Designing a minibinder against GrpE

The target is GrpE, the nucleotide exchange factor that partners the chaperone DnaK.

Target sequence: MRRREMNKIICVDCGNGDEVPFKPDEDRPVYCKECFQKHRTSPQNTKRVLDLESELETLKVEFEKSKKDYSYLYADFDNYKKLKEQDLLNAKMKSRIDVIKHLIELYEDINRVVKNSKDFENLSESIETVILKLEQIFKFESVEPIEVKTGEKFDPSLHRVVEEISTDDYGDNIICKEIKKGYKISGNVFQFSEVAVSQSESNTKEENVNVRN

The site is a long, largely hydrophobic surface formed by helices, with neighboring strands at one side. The binder has 63 residues and lays two helices against it.

Starting binder sequence: SKSLAERLQEVMPMLDVFFDYVVDESDDDDDDDDRDSDRILFRLSSEIMSLLRKAIRILKRNS

Structure prediction before any mutation:
Amino acid sequence: MRRREMNKIICVDCGNGDEVPFKPDEDRPVYCKECFQKHRTSPQNTKRVLDLESELETLKVEFEKSKKDYSYLYADFDNYKKLKEQDLLNAKMKSRIDVIKHLIELYEDINRVVKNSKDFENLSESIETVILKLEQIFKFESVEPIEVKTGEKFDPSLHRVVEEISTDDYGDNIICKEIKKGYKISGNVFQFSEVAVSQSESNTKEENVNVRN
Amino acid sequence: SKSLAERLQEVMPMLDVFFDYVVDESDDDDDDDDRDSDRILFRLSSEIMSLLRKAIRILKRNS
Repeated sequence: MRRREMNKIICVDCGNGDEVPFKPDEDRPVYCKECFQKHRTSPQNTKRVLDLESELETLKVEFEKSKKDYSYLYADFDNYKKLKEQDLLNAKMKSRIDVIKHLIELYEDINRVVKNSKDFENLSESIETVILKLEQIFKFESVEPIEVKTGEKFDPSLHRVVEEISTDDYGDNIICKEIKKGYKISGNVFQFSEVAVSQSESNTKEENVNVRN
Repeated sequence: SKSLAERLQEVMPMLDVFFDYVVDESDDDDDDDDRDSDRILFRLSSEIMSLLRKAIRILKRNS
């Protein structure tokens, strides 16, 4: 053999320098000769090693069980998610088909009434039936108007300001009138109410008035 | 008391909003086949509105 190349080390226990015939691994503790003997022959260290090995084995078993449980849980969740996504798609398609069926029935009713009836009395009775059918469709689809009350404060979740009226009759940002009716569908705002709101004349005049008075 | 023509006129804005909603809901799809469904819905809604406007005119003329 070639002469052994000696590598300098620093003992992790005592901090003394020593030389070893192997290259130190950065991830492992290195001991001098004296401290190494204490680690090797100590009855307390032997019991500690056996206790740590037992604990390591227990943790390995627990880790593999947890890993397996996670894999089963993830697969179950993924299958449940896919099933619910399919259920949602099927429900949307059925709901869309039902709406189209109601609209076709409504169209046929109106078409028969308008194009074939020359008699005002038959037209009036048939139109009342059509109005009732329309009201039923709106109820089933939860289509409802947004109530706008003059004198109430503007609510940006329900209203959109399209006009400002200069007046001192109300405070700032108070609804003066409804310009266009808004609507909710299924409890959600689909079309905002368009409103005119009040602004103080002093605020409005500051933009447009020369102070000559 | 409201006349039948007035009652029908009050329903027209709600129906127009509903037709806009139905068309908007179908626009989220990526397929070209949905374009044919949108055409049917648009045509059907347009025909319904046209017929209702005709009915309103007849009711007003005869009242």

All structures here are computed, and every effect on binding is a judgment from a modelled interface rather than a measurement. Each mutant is built on the working design, the best so far, and compared with it.

The first mutant changes binder Tyr21 to Ile, Asp24 to Lys and Leu59 to Lys. Tyr21, in helix 1, rests on target Ile185 and Phe190, Asp24 has no steady partner, and Leu59, in helix 2, meets target Leu123 and Ile127. The predicted outcome is a large loss, with no reliable placement of the binder. Removing an aromatic ring and putting charge on a greasy patch could each be responsible.

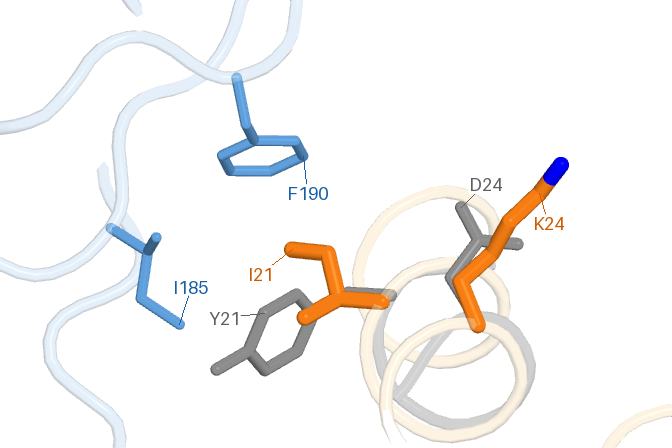
Tyr21 to Ile and Asp24 to Lys near target Ile185 and Phe190, with old side chains gray, new ones orange and target residues blue. Throughout, dashed lines are the polar contacts of just the one model drawn; the description keeps to bonds found in a majority of the models.

Next come Leu8 to Arg, Pro13 to Asn and Leu41 to Phe. Binder Leu8 sits on target Ile131, Pro13 grazes Tyr183, and Leu41 lies against Ile100. Following these changes, predicted binding is greatly reduced. No dependable complex emerges, though an arginine facing hydrophobic Ile131 is a plausible cause.

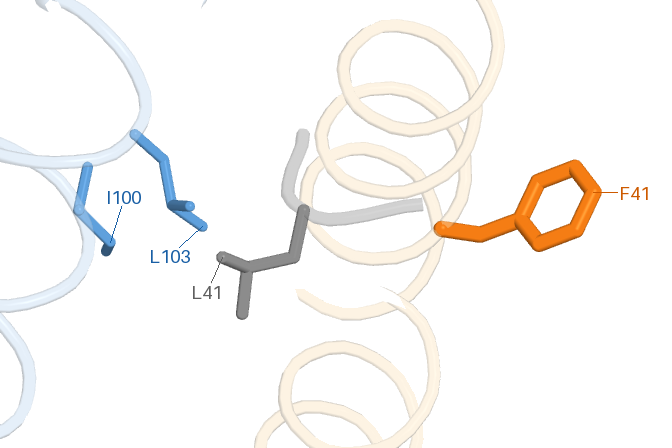
Leu41 to Phe, overlaid on the earlier pose, beside target Ile100 and Leu103.

Another mutant pairs Phe19 to Tyr with Leu59 to Ala. Binder Phe19 touches target Leu103, while Leu59 covers Leu123 and Ile127. Introducing the pair sharply decreases predicted affinity and leaves the pose uncertain. The added hydroxyl may be awkward to bury, and alanine, like lysine before it, may be a poor substitute for leucine's hydrophobic bulk.

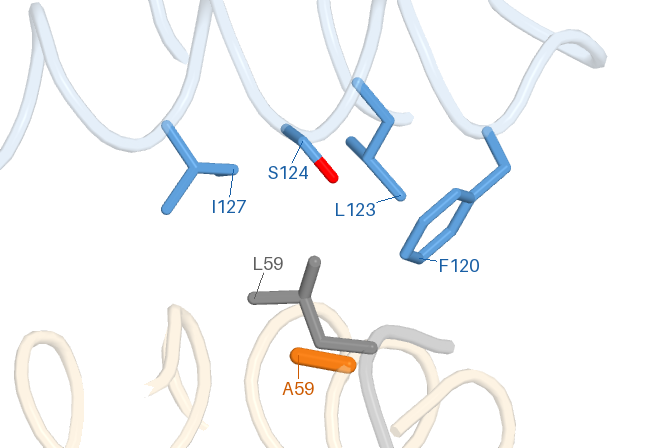
Leu59 to Ala, overlaid on the earlier pose, with target Phe120, Leu123, Ser124 and Ile127.

In helix 1, Leu4 goes to Trp and Met14 to Glu. Binder Leu4 contacts target Ser124 and Ile127, and Met14 nestles among Phe138, Val143, Glu144 and Tyr183. This mutant is expected to be far less able to bind. It has no trustworthy pose, but glutamate would bring charge into a mostly nonpolar pocket beside another acid, and tryptophan may fit poorly.

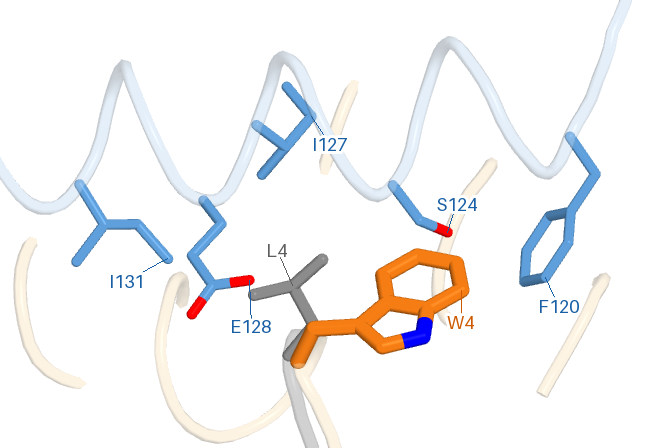
Leu4 to Trp, overlaid on the earlier pose, near target Ser124, Ile127, Glu128 and Ile131.

Now Leu15 goes to Ala and Glu47 to Met. Binder Leu15 presses on target Leu134 and Phe138, and Glu47, in helix 2, lies on Tyr107. Next to the working design, this mutant is predicted to bind better, and both changes are carried forward. Ala15 keeps Phe138 and Met47 keeps Tyr107, while binder Leu52 picks up Leu134 and Ile58 picks up Val114. Methionine probably suits the aromatic face better than a carboxylate does, though the two effects cannot be separated.

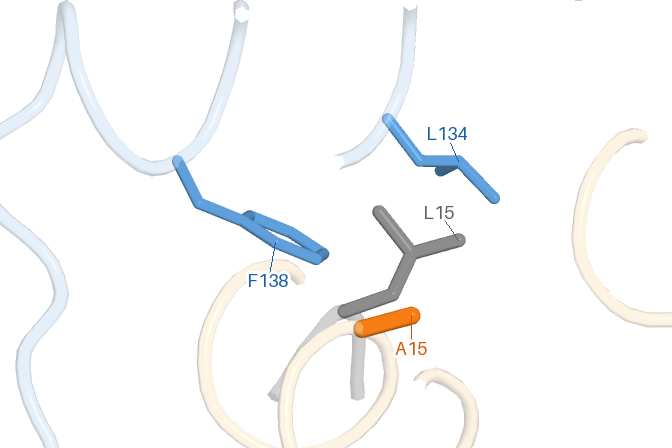
Leu15 to Ala beside target Leu134 and Phe138.

The next changes are Ala15 to Pro and Ser37 to Ala. Binder Ala15 touches target Phe138, and Ser37 only brushes Arg96 and Ile100. In the computed comparison, the mutant falls far short of the working design and finds no convincing pose. Proline lacks a backbone amide hydrogen and may distort helix 1 where it meets the target.

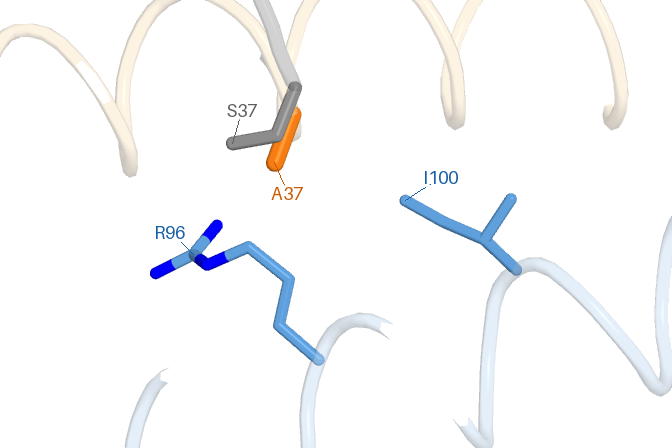
Ser37 to Ala, overlaid on the earlier pose, near target Arg96 and Ile100.

Leu4 to His is then combined with Ser26 to Trp and Leu41 to Trp. Binder Leu4 now contacts target Ser124, Ile127 and Glu128, Ser26 skims Arg96, and Leu41 meets Arg96 and Ile100. The modelled result is a large loss. Trp26 reaches Arg96 and Val99, but His4 gives up Glu128 and Trp41 keeps only Ile100. Binder Phe18 also loses Val143, and Leu44 loses Ile104, suggesting that the bulky rings disturb the wider fit.

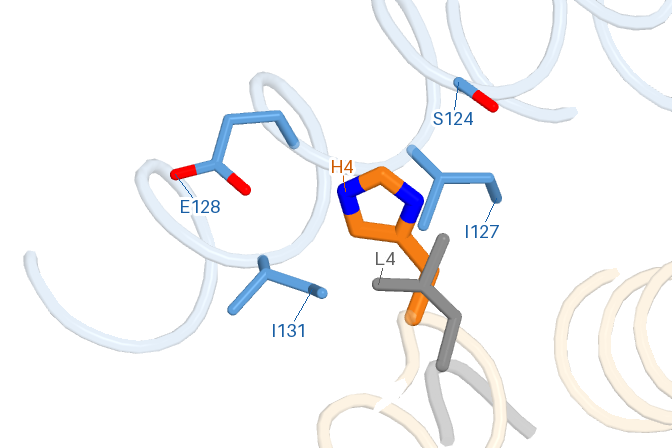
Leu4 to His with target Ser124, Ile127, Glu128 and Ile131.

Leu4 to His appears again, with Tyr21 to Glu. The old binder residues touch the target's Ser124, Ile127 and Glu128 at one end of helix 1 and its Ile185 and Phe190 toward the other. After these changes, predicted binding is much reduced, with no settled pose. Both replace nonpolar packing surface with something more polar, so either could contribute.

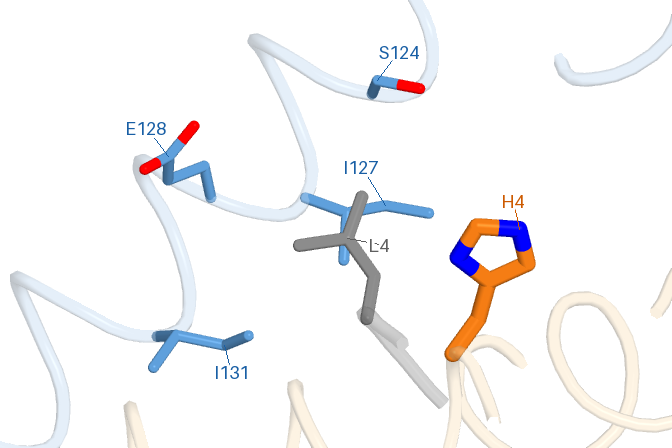
Leu4 to His, overlaid on the earlier pose, near target Ser124, Ile127, Glu128 and Ile131.

The following mutant changes Phe18 to Met and Ala55 to Leu. Binder Phe18 sits among target Ile137, Phe138, Glu141 and Val143, while Ala55, in helix 2, hardly reaches Val114. Introducing these increases predicted affinity, and both join the working design. Met18 retains all four partners, and Leu55 engages Ile110, Val113, Val114 and Ile127, although binder Asp20 loses Phe190 and Leu51 loses Val114. Leucine seems to fill a hydrophobic gap, but flexible methionine may share the credit.

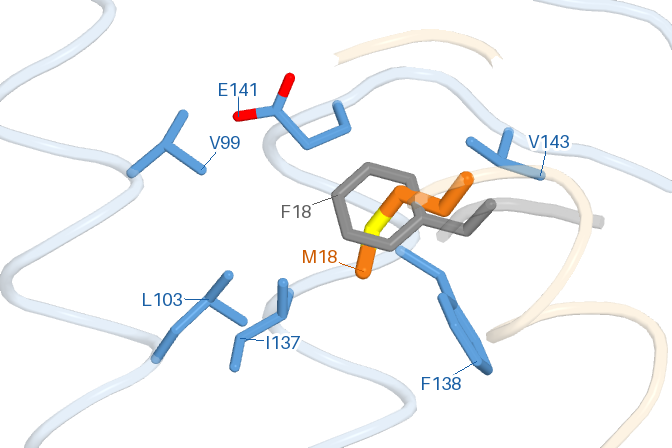
Phe18 to Met among target Ile137, Phe138, Glu141 and Val143.

Around the start of helix 2, Asp31 goes to Asn, Asp34 to Met and Asp38 to Arg. Binder Asp31, in the loop, has no steady partner, Asp34 only just touches target Arg96, and Asp38 forms a salt bridge with it. This mutant is expected to be better able to bind, and it becomes the working design. Asn31 grazes Leu89, Met34 settles against Met93 and Arg96, and Arg38 makes no lasting contact. The new packing may outweigh the lost salt bridge, and thinning a crowd of acids may also steady the helix.

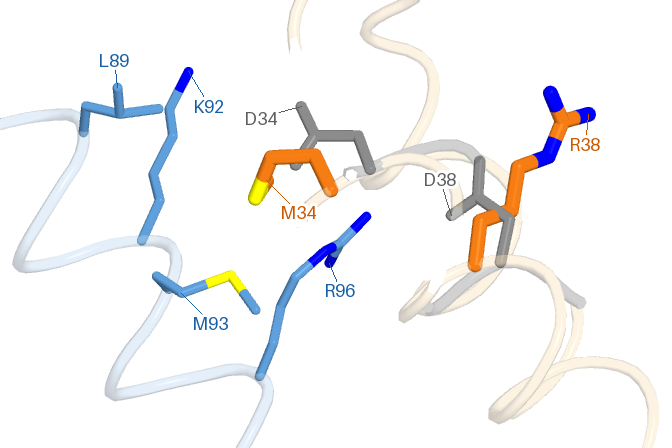
Asp34 to Met and Asp38 to Arg near target Leu89, Lys92, Met93 and Arg96.

Back in helix 1, Val11 goes to Ala and Ala15 to Met. Both binder residues rest on target Phe138. Next to the working design, the mutant is predicted to bind about equally well, and it is not kept. Both still touch Phe138, and Met15 adds Leu134. Binder Leu4 gains Ile127 and Ile131, and Arg7 gains a salt bridge to Glu135, but Met18 loses Phe138 and Leu52 loses Leu134. The gains and losses appear to cancel.

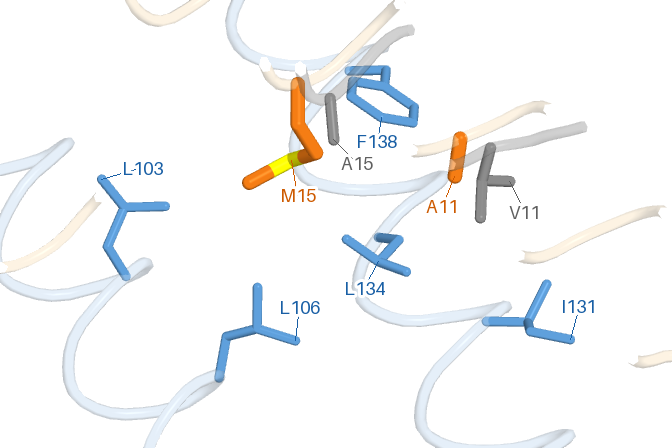
Val11 to Ala and Ala15 to Met near target Ile131, Leu134 and Phe138.

Arg7 to Lys is tried with Ala15 to Ser. Binder Arg7 forms a salt bridge with target Glu128 and leans on Ile131, while Ala15 faces Phe138. On computed assessment, the mutant badly underperforms the working design and cannot be placed reliably. Lysine's shorter reach or serine's polarity could explain this.

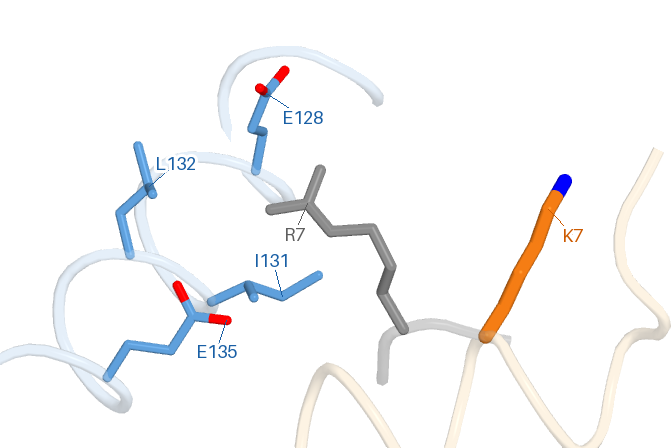
Arg7 to Lys, overlaid on the earlier pose, near target Glu128, Ile131 and Glu135.

Ala15 to Ser is next joined by Asp20 to Arg and Ile48 to Val. Binder Ala15 meets target Phe138, Asp20 has no steady contact, and Ile48 spans Leu103, Leu106 and Tyr107. The predicted outcome is a large loss. Ser15 scarcely touches Phe138, Arg20 finds no partner, and Val48 holds only Tyr107. Thinner hydrophobic packing on both helices is the likely reason.

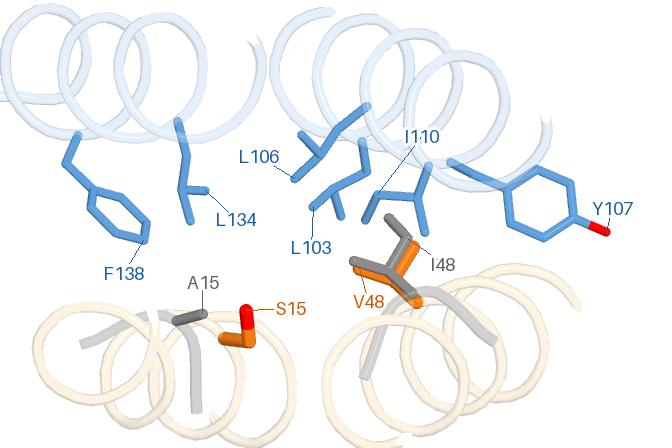
Ile48 to Val and Ala15 to Ser with target Leu103, Leu106, Tyr107 and Phe138.

Another mutant combines Ala15 to Ser with Met18 to Trp. Both binder residues contact target Phe138, and Met18 also meets Ile137, Glu141 and Val143. Following these changes, modelled binding is greatly reduced, and the pose is unresolved. Tryptophan may overfill a pocket that accepts phenylalanine and methionine, but serine could account for the loss by itself.

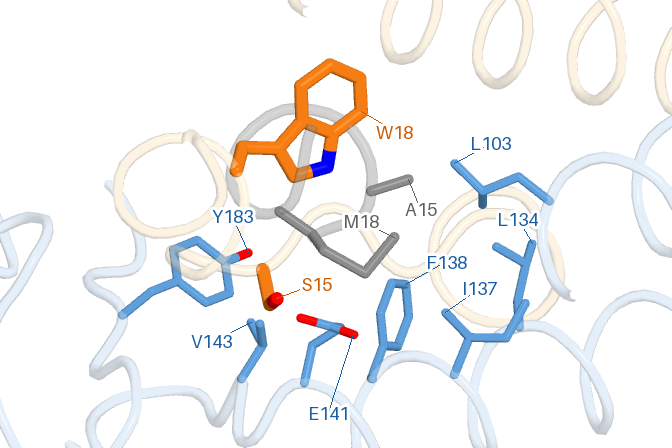
Met18 to Trp and Ala15 to Ser, overlaid on the earlier pose, with target Ile137, Phe138, Glu141 and Val143.

Arg7 to Lys is also paired with Asp27 to Arg. Binder Arg7 engages target Glu128 and Ile131, and Asp27, in the loop, has no steady partner. Introducing these leaves predicted affinity about unchanged, so the working design stays. Lys7 only brushes the former partners and Arg27 finds none, while binder Ser37 and Leu41 gain packing on Arg96. Since lysine is tolerated here, Ser15 becomes the likelier cause of their earlier joint loss.

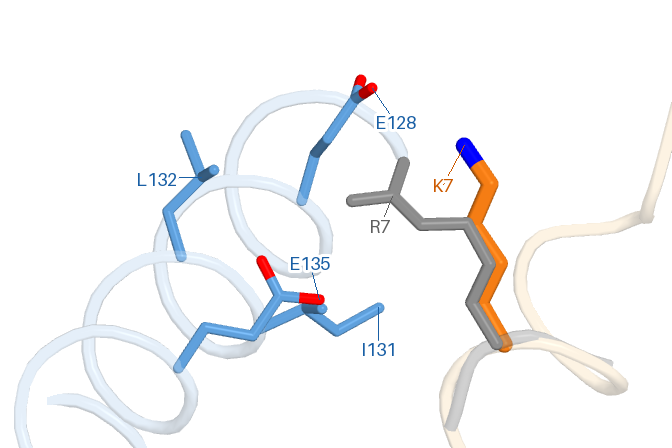
Arg7 to Lys near target Glu128, Ile131 and Glu135.

The best design overall carries Leu15 to Ala, Phe18 to Met, Asp31 to Asn, Asp34 to Met, Asp38 to Arg, Glu47 to Met and Ala55 to Leu. It is predicted to bind far better than the start, with a confidently modelled interface.

Final binder sequence: SKSLAERLQEVMPMADVMFDYVVDESDDDDNDDMRDSRRILFRLSSMIMSLLRKLIRILKRNS

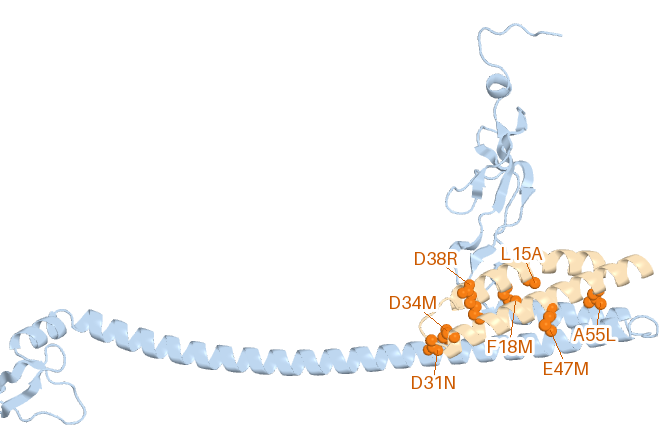
The final complex, with the target pale blue, the binder pale orange and side chains that differ from the start as orange spheres.

The predictions favor well-fitted hydrophobic side chains along both binder helices. In helix 1, that means leucines at 4 and 8 near target Ser124 and Ile131, and Val11, Met14, Ala15 and Met18 around target Phe138, with Ala11 and Met15 an acceptable pair. Binder Phe19 covers target Leu103, while Val17 and aromatic Tyr21 cover the strands near Phe190. In helix 2, they favor Met34 against target Met93 and Arg96, and Leu41, Leu44, Met47, Ile48 and Leu51 along the stretch from Ile100 to Asn111. Leucines at 52, 55 and 59 complete the packing on target Ile110, Val113, Ile127 and Leu134.

The salt bridges from binder positions 7 and 38 appear dispensable. The predictions disfavor charged or polar residues at 4, 8, 14, 15, 21 and 59, proline at 15, larger rings at 4, 18 and 41, and smaller side chains at 48 and 59. Because every mutant combines changes, these preferences remain inferences about individual positions.